# Design review: a minibinder against a DUF211 domain-containing protein

The target, a DUF211 domain-containing protein from Candidatus Bathyarchaeota, or possibly one domain of it: MERSVIRRLVLDVLKPHEPSLPEFASHVCKTPGVNSVNVMLVEMDEKTESLRVIVEGDEIDFELLKKNLGECGAVIHSVDEVVVSRPVPEGSRS

The starting minibinder, 63 residues long: SFRRLVEARKAELRRRIAAAGPGVTPAEASDIVAEIVAAVPISKSESKRLPKALLELLIDLMQ

Backbone model:
Amino acid sequence: MERSVIRRLVLDVLKPHEPSLPEFASHVCKTPGVNSVNVMLVEMDEKTESLRVIVEGDEIDFELLKKNLGECGAVIHSVDEVVVSRPVPEGSRS
Amino acid sequence: SFRRLVEARKAELRRRIAAAGPGVTPAEASDIVAEIVAAVPISKSESKRLPKALLELLIDLMQ
């Protein structure tokens, strides 16, 4: 079976109020294989926040992404979308 | 009832955090919550209530 890589994830995430959304997004973006992170506040509760998190990258390491989310006290409630593809050959990007 | 389910899962979280000891990391604690939630089949309409309750308790426990 040919190798496939994760290009995009859409996550439903629960997080404490800290860290802030910019700090959280920056932390998640440091995950190897991640090129961009979009974080949208969906619901604010007394102690927690529900977020829609879109992660895009060339070869996203999902297990390390989960670990990095956990370092912020966050948990993934559900994976709502996953996009996988074959790796892009080196030098085909401009 | 759902309420009894939540209280049982909170008790489990307390036991697992205590067993992990004072050196438990935020990442490890978040994994424990995820494991407890994954072990329980719940309806789609209640899907966020349990993980929210457990995360709230975790915040208190991890001060």
């Amino acid at each position: 079976m040919e190798r496939s890589v994760i290009r995009r994830l859409v996550l439903d995430v629960l997080k404490p109020h800290e860290p802030s959304l910019p700090e959280f997004a920056s932390h998640v973006c440091k995950t190897p294989g991640v090129n961009s992170v979009n974080v949208m506040l969906v619901e604010m509760d007394e102690k927690t926040e529900s977020l829609r998190v879109i992660v895009e990258g060339d070869e996203i390491d999902f297990e390390l992404l989960k670990k990095n989310l956990g370092e912020c006290g966050a948990v993934i409630h559900s994976v709502d979308e996953v996009v996988v593809s074959r790796p892009v050959p080196e030098g085909s990007r401009s | 009832s759902f309420r009894r389910l939540v209280e049982a899962r909170k008790a489990e979280l307390r036991r697992r955090i205590a067993a992990a000891g004072p050196g438990v990391t935020p990442a490890e604690a978040s994994d424990i919550v995820a494991e407890i939630v994954a072990a329980v089949p719940i309806s789609k309409s209640e899907s966020k209530r349990l993980p929210k309750a457990l995360l709230e308790l975790l915040i208190d426990l991890m001060q």

The site spanned a target helix bearing Lys67, Gly70 and Glu71, the loop after it, and neighbouring strands. There the target offered nonpolar surface at Leu14, Pro16 and Val75, alongside His77, the acidic Asp12, Glu43 and Asp45, and a loop lysine, Lys47. The binder's second helix lay against the target stretch from Gly70 to Val75, and its third ran from target His77 toward Lys47.

All structures were computed, and every binding verdict was a prediction from a modelled interface, not a measurement. Each mutant carried one or more swaps in the incumbent, the best binder up to that point.

## 1. p.Ala34Ser

Edited by p.Ala34Ser, the starting binder was predicted to bind the target more strongly. Ala34, in its second helix, had no stable contact with the target, whereas serine just brushed target Val75. So faint a contact did little to explain the gain. The mutant became the incumbent.

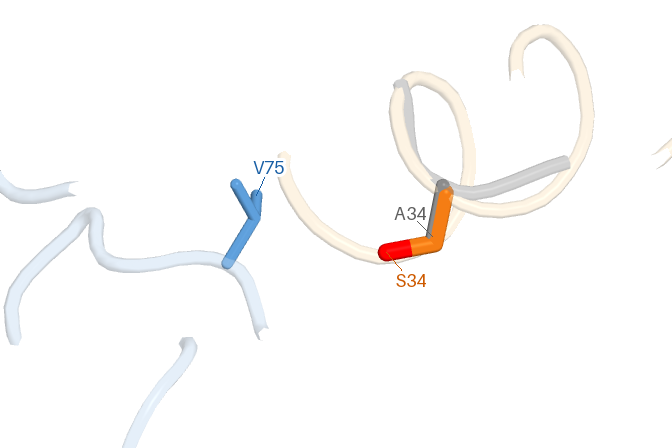
The p.Ala34Ser swap, with the old side chain in gray, the new one in orange and target Val75 in blue. In every panel, a dashed line is a polar contact in that particular model; the description keeps to bonds found in a majority of the models.

## 2. p.Ala27Thr and p.Glu56Gln

Once p.Ala27Thr and p.Glu56Gln were made, the binder was expected to grip more loosely than the incumbent. Binder Ala27 had rested on target Glu71 and shared a backbone hydrogen bond with Gly70. Threonine instead leaned on target Lys67 and bonded to the Glu71 backbone. In the third helix, Glu56 had lain against target Lys47, but glutamine only grazed that loop. Either swap could have been responsible, and neither was kept.

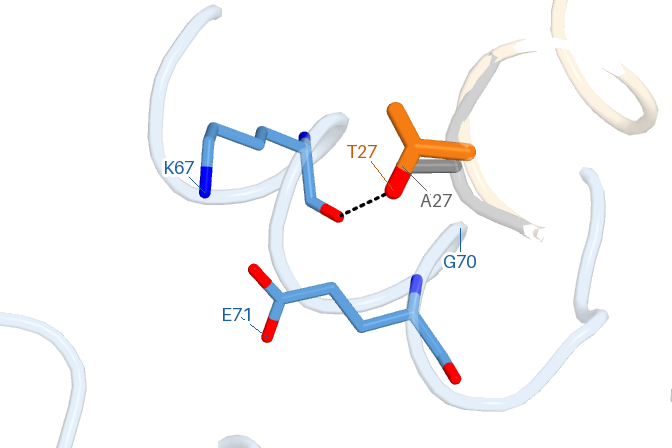
The p.Ala27Thr swap beside target Lys67, Gly70 and Glu71.

## 3. p.Ile59Ser

The p.Ile59Ser mutant was compared with the incumbent, and its predicted binding was judged worse. Ile59, late in the binder's third helix, had covered target Pro16 and Lys47, while serine held neither. Binder Leu55 also exchanged target Lys15 and Thr48 for Val75. The small polar side chain probably left this end of the helix poorly seated, and the swap was dropped.

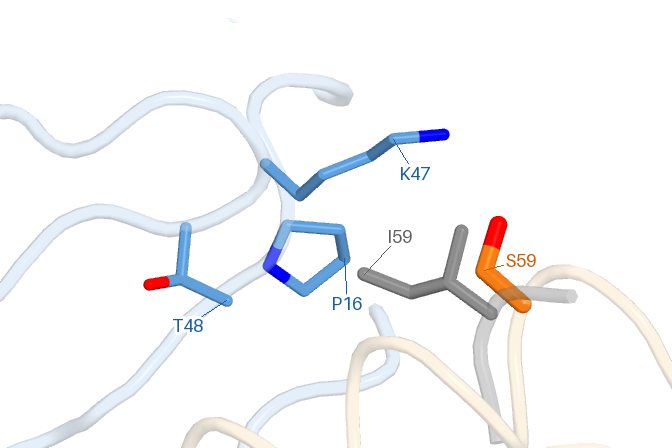
The p.Ile59Ser swap with target Pro16, Lys47 and Thr48.

## 4. p.Ser30Thr

With p.Ser30Thr, the binder was computed to bind more strongly. Ser30, in its second helix, had touched target Gly70 and hydrogen-bonded to the backbone at Gly70 and Ala74. Threonine gave up those bonds and settled against target Gly70, Gly73 and Val75. Glycines leave the backbone open to close approach, which plausibly suited the added methyl group. The swap was carried forward.

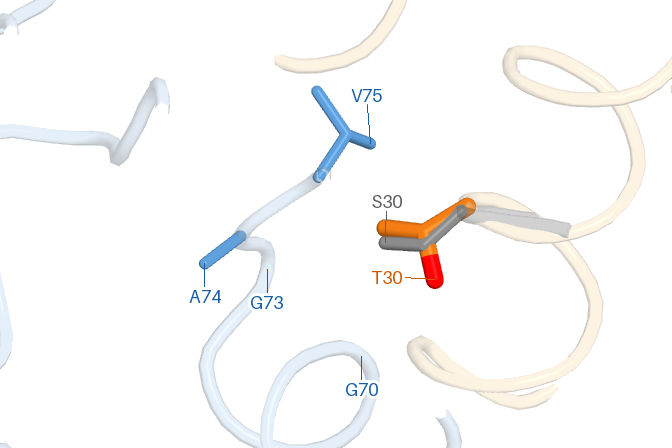
The p.Ser30Thr swap among target Gly70, Gly73, Ala74 and Val75.

## 5. p.Ala27Pro and p.Ser45Pro

After p.Ala27Pro and p.Ser45Pro, the modelled grip was tighter than the incumbent's. Binder Ala27 had by now engaged only target Gly70. Proline lost the backbone hydrogen bond there but spread across target Lys67, Gly70 and Glu71. Binder position 45 made no lasting contact before or after. Both prolines sat early in their helices, where the rigid ring can steady the backbone, so either might have helped. Both were kept.

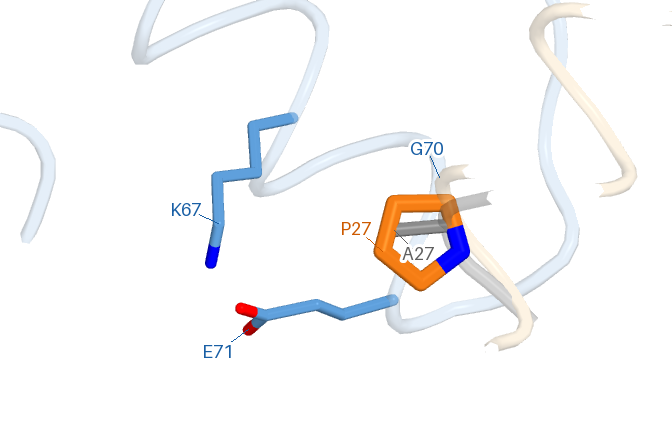
The p.Ala27Pro swap against target Lys67, Gly70 and Glu71.

## 6. p.Lys52Leu

Set against the incumbent, p.Lys52Leu was judged worse in predicted binding. Lys52, in the binder's third helix, had lain on target Leu14 while forming salt bridges with Glu43 and Asp45. Leucine retained target Leu14 and added Thr48, but offered the acids no charge. That loss probably outweighed the new packing, and lysine stayed.

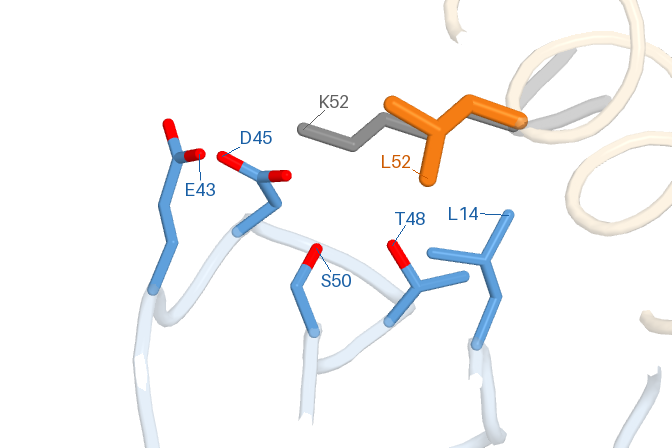
The p.Lys52Leu swap with target Leu14, Glu43, Asp45, Thr48 and Ser50.

## 7. p.Val33Leu and p.Pro51Met

Edited by p.Val33Leu and p.Pro51Met, the binder was predicted to bind far more strongly. Its Pro51 had reached only target Leu14, whereas methionine extended across Leu14, Val75, Ile76 and His77. Binder Lys44 and Lys48 gained backbone hydrogen bonds with target His77, and Lys44 paired with target Asp80. Binder Leu33, meanwhile, touched target Val75 more lightly than valine had.

A flexible nonpolar side chain filling space over the strands seemed the likeliest cause, perhaps helped by removing a proline from within the third helix. Neither swap was tested alone, however, and both entered the incumbent.

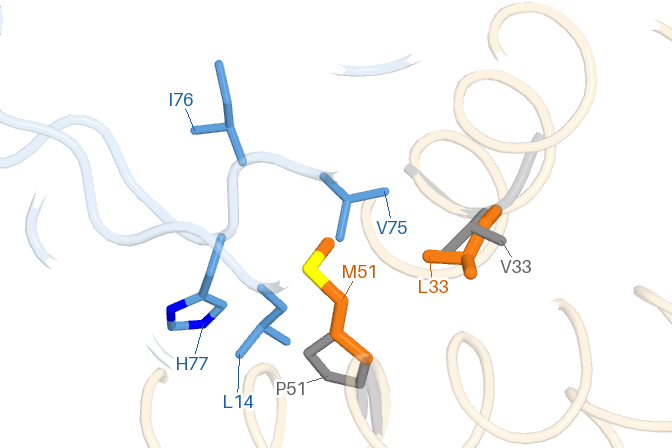
The p.Pro51Met and p.Val33Leu swaps with target Leu14, Val75, Ile76 and His77.

## 8. p.Glu56Gln and p.Ile59Gln

Once p.Glu56Gln and p.Ile59Gln were made, the binder was expected to grip about as tightly as the incumbent. Its position 56 still rested on target Lys47. Gln59 preserved isoleucine's contact with target Pro16 and replaced packing on Lys47 with a hydrogen bond to that residue's backbone. Elsewhere, binder Asp60 lost its salt bridge to target Lys47, and binder Lys48 gained target Leu14. The changes apparently balanced, and the incumbent stood.

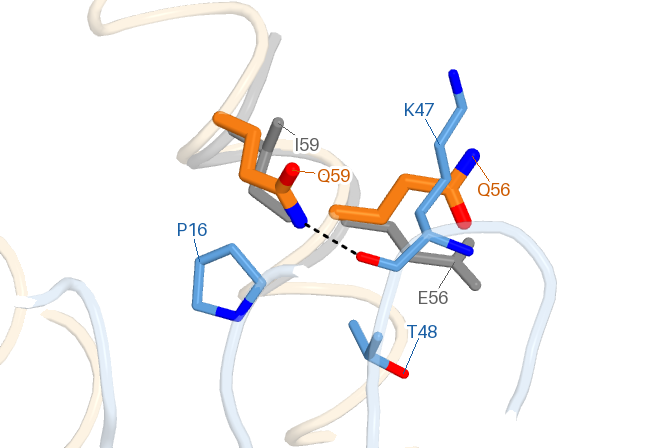
The p.Ile59Gln and p.Glu56Gln swaps near target Pro16, Lys47 and Thr48.

## 9. p.Thr30Ala and p.Lys48Arg

The mutant carrying p.Thr30Ala and p.Lys48Arg was judged equivalent to the incumbent in computed binding. Alanine only skimmed the target surface around Gly70 and Val75 where threonine had nestled. Arginine kept lysine's links to target Asp12 and His77, adding a salt bridge to Glu43 and a hydrogen bond to Ser50, though binder Lys52 slipped off target Leu14. Richer polar contacts may have offset poorer packing. Neither swap was adopted.

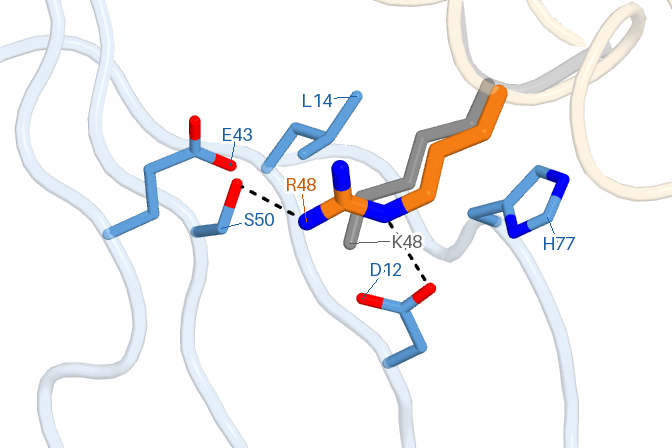
The p.Lys48Arg swap with target Asp12, Leu14, Glu43, Ser50 and His77.

## 10. p.Pro27Ala and p.Thr30Pro

With p.Pro27Ala and p.Thr30Pro, the binder was predicted to bind far less strongly. Alanine reduced proline's broad contact with the target helix to a glancing touch on Gly70, and Pro30 lost threonine's contact with target Gly73. Binder Pro26 also left target Glu71, and binder Met51 left target Ile76. A proline deeper in the second helix may have distorted it, although that effect could not be separated from the loss at position 27. Both swaps were discarded.

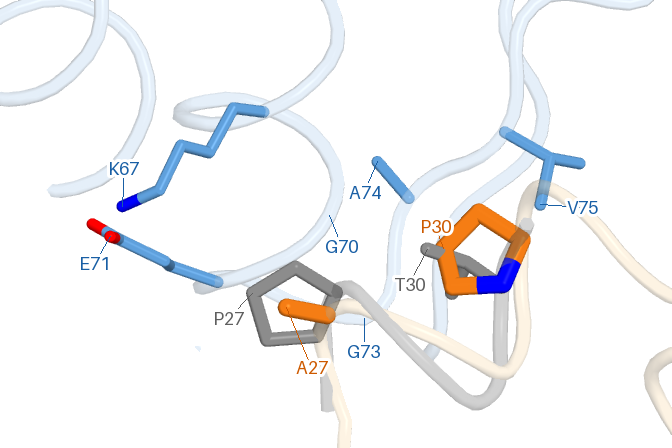
The p.Thr30Pro and p.Pro27Ala swaps with target Lys67, Gly70, Glu71, Gly73, Ala74 and Val75.

## 11. p.Pro27Ile

After p.Pro27Ile, the modelled grip was about as tight as the incumbent's. Isoleucine covered target Lys67, Gly70 and Glu71 just as proline had. This suggested that nonpolar coverage of the target helix mattered more than the ring itself. Proline remained in place.

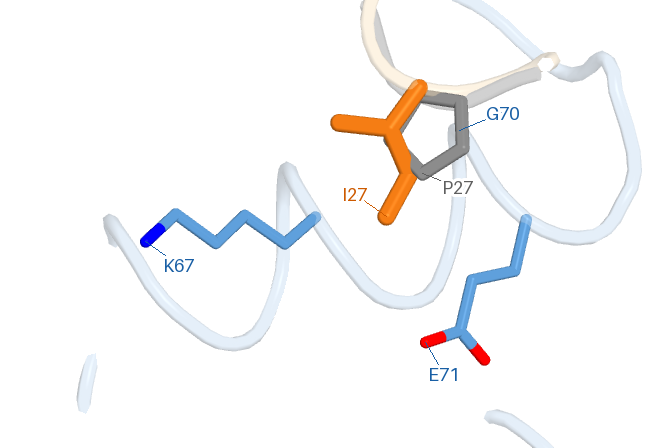
The p.Pro27Ile swap beside target Lys67, Gly70 and Glu71.

## 12. p.Lys52Leu and p.Glu56Leu

Compared with the incumbent, the mutant with p.Lys52Leu and p.Glu56Leu was judged worse in predicted binding. Binder position 52 gave up target Leu14 and the salt bridges to Glu43 and Asp45, meeting only Thr48. Leu56 kept target Lys47 and added Thr48, while binder Ile59 lost its hold on that lysine. The extra leucine did not rescue a swap that had already fared poorly alone, and the pair was dropped.

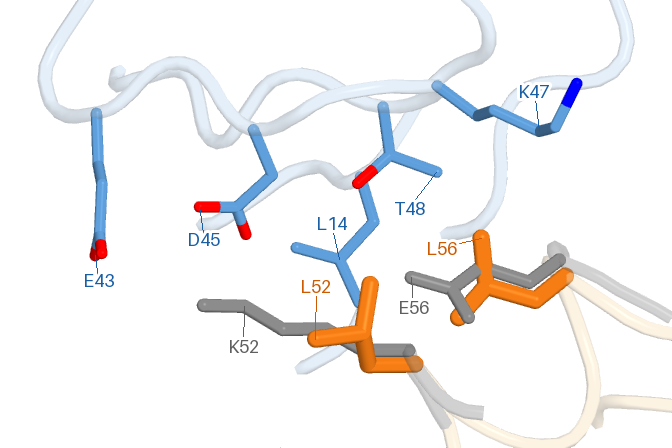
The p.Lys52Leu and p.Glu56Leu swaps with target Leu14, Glu43, Asp45, Lys47 and Thr48.

## 13. p.Lys48Ser and p.Met51Leu

Edited by p.Lys48Ser and p.Met51Leu, the binder was computed to bind less strongly. Its Lys48 had paired with target Asp12 and held His77 through packing and a backbone hydrogen bond, but serine scarcely reached His77. Leu51 kept methionine's partners except target Ile76. Binder Lys44 traded its backbone bond with target His77 for a hydrogen bond to Ser78. Shorter reach at either swapped position could have explained the result, and the incumbent stayed.

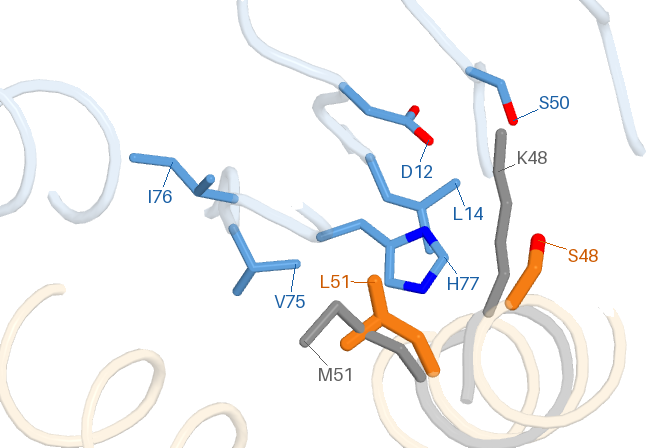
The p.Met51Leu and p.Lys48Ser swaps with target Asp12, Leu14, Ser50, Val75, Ile76 and His77.

## 14. p.Glu56Asp

Once p.Glu56Asp was made, the binder was expected to hold the target about as tightly as the incumbent did. Aspartate lay against target Lys47 as glutamate had, with the same charge on a shorter side chain. That contact apparently did not need the extra length. The swap was not carried forward.

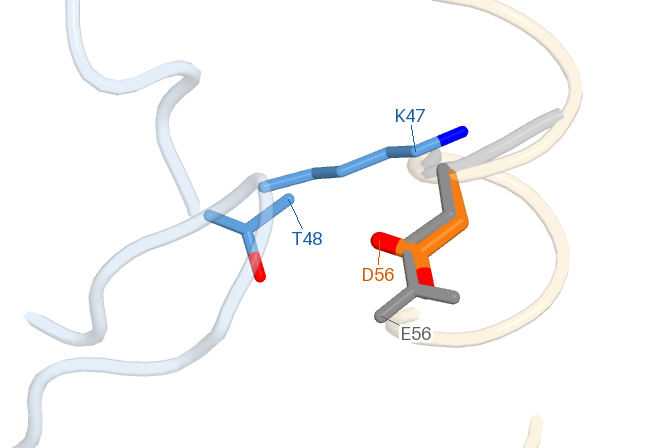
The p.Glu56Asp swap next to target Lys47 and Thr48.

## 15. p.Lys48Leu

The p.Lys48Leu mutant was weighed against the incumbent, and its predicted binding was judged equivalent. Leucine forfeited the salt bridge to target Asp12, but preserved the packing and backbone hydrogen bond with His77 and added Leu14. The charge therefore seemed dispensable when nonpolar contact took its place. The incumbent kept its lysine.

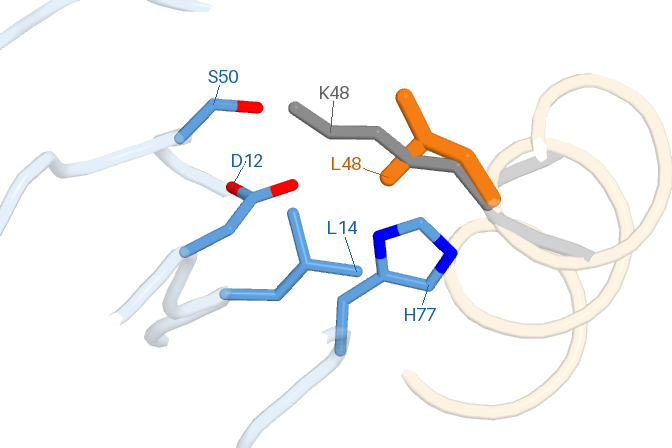
The p.Lys48Leu swap among target Asp12, Leu14, Ser50 and His77.

## 16. p.Ser47Leu and p.Ile59Met

With p.Ser47Leu and p.Ile59Met, the binder was predicted to bind about as strongly as before. Leucine replaced serine's hydrogen bond to target His77 with packing, and methionine held target Pro16 but not Lys47. Among other shifts, binder Lys48 lost its backbone bond with target His77 and took over target Leu14 from binder Met51. The third helix seemed to tolerate this rearrangement, but neither swap was retained.

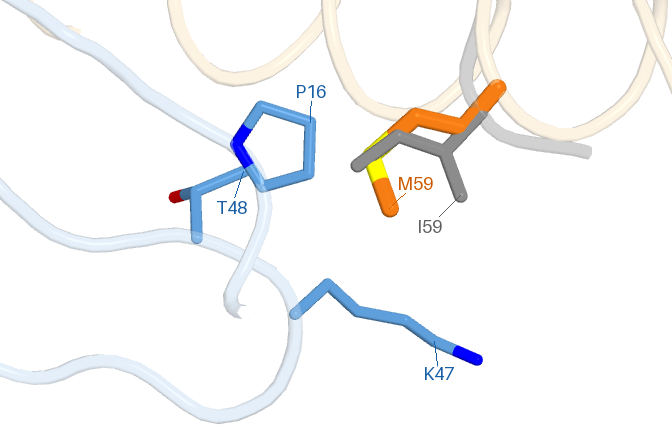
The p.Ile59Met swap near target Pro16, Lys47 and Thr48.

## 17. p.Lys48Thr

After p.Lys48Thr, the modelled grip was looser than the incumbent's. Threonine lost target Asp12 and kept only a faint touch on His77. Binder Lys44 picked up target Asp12 and Ser78 but lost its backbone bond with His77, and binder Met51 left target Ile76. Since leucine had been tolerated here, poor coverage of target His77 was a likelier cause than lost charge alone. The swap was rejected.

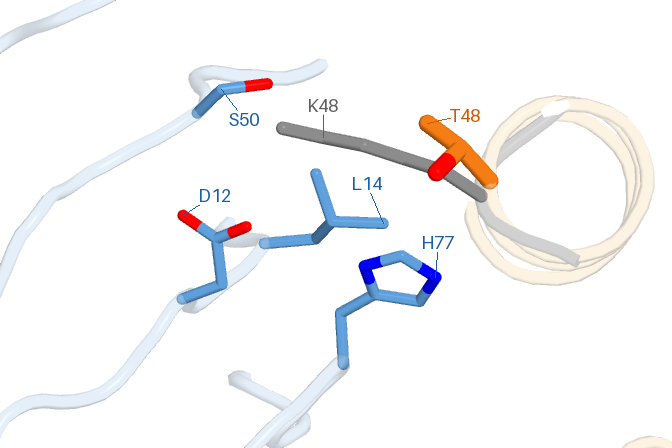
The p.Lys48Thr swap with target Asp12, Leu14, Ser50 and His77.

## 18. p.Asp60Tyr

Set against the incumbent, p.Asp60Tyr was judged equivalent in computed binding. Asp60, near the end of the binder's third helix, had formed a salt bridge with target Lys47, whereas tyrosine found no lasting partner. That peripheral bridge apparently contributed little, as is common for charge pairs exposed to water. The incumbent was unchanged.

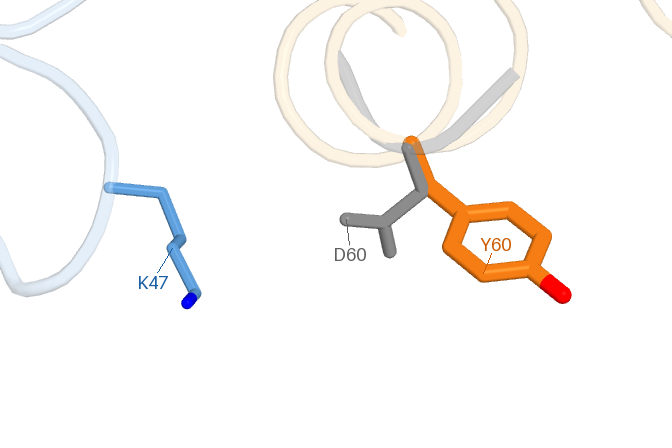
The p.Asp60Tyr swap beside target Lys47.

## The best design and what the predictions favored

The best design overall was mutant 7: SFRRLVEARKAELRRRIAAAGPGVTPPEATDILSEIVAAVPISKPESKRLMKALLELLIDLMQ

It carried p.Ala27Pro, p.Ser30Thr, p.Val33Leu, p.Ala34Ser, p.Ser45Pro and p.Pro51Met. Its predicted binding was far better than the starting binder's, and its interface was modelled with confidence.

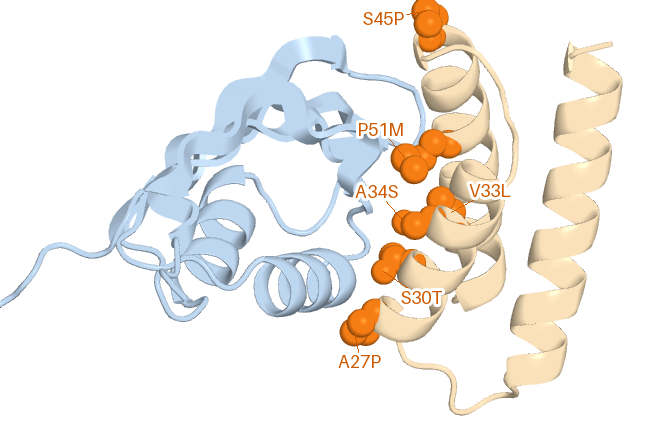
The whole final complex, with the target in pale blue, the binder in pale orange and side chains that differ from the start as orange spheres.

On the binder's third helix, the predictions favored side chains long enough to cover the target strands. Met51, spanning target Leu14 and Val75 to His77, came with the largest gain, although it arrived alongside Leu33. Binder position 48 needed reach to target His77, which lysine, leucine and, in a paired swap, arginine supplied. Position 52 did better with lysine than leucine opposite target Glu43 and Asp45. Position 59 suited side chains that reached target Pro16: isoleucine or, in paired swaps, glutamine or methionine.

On the second helix, the predictions favored close packing around target Gly70, with proline or isoleucine at binder position 27 and threonine over serine at 30. They also preferred serine to alanine at 34, for unclear reasons. Opposite target Lys47, binder positions 56 and 60 allowed some variation without improving.

The models argued against small polar residues at binder positions 48 and 59, against trading the charge at 52 for nonpolar contact, and most sharply against proline at 30 combined with alanine at 27.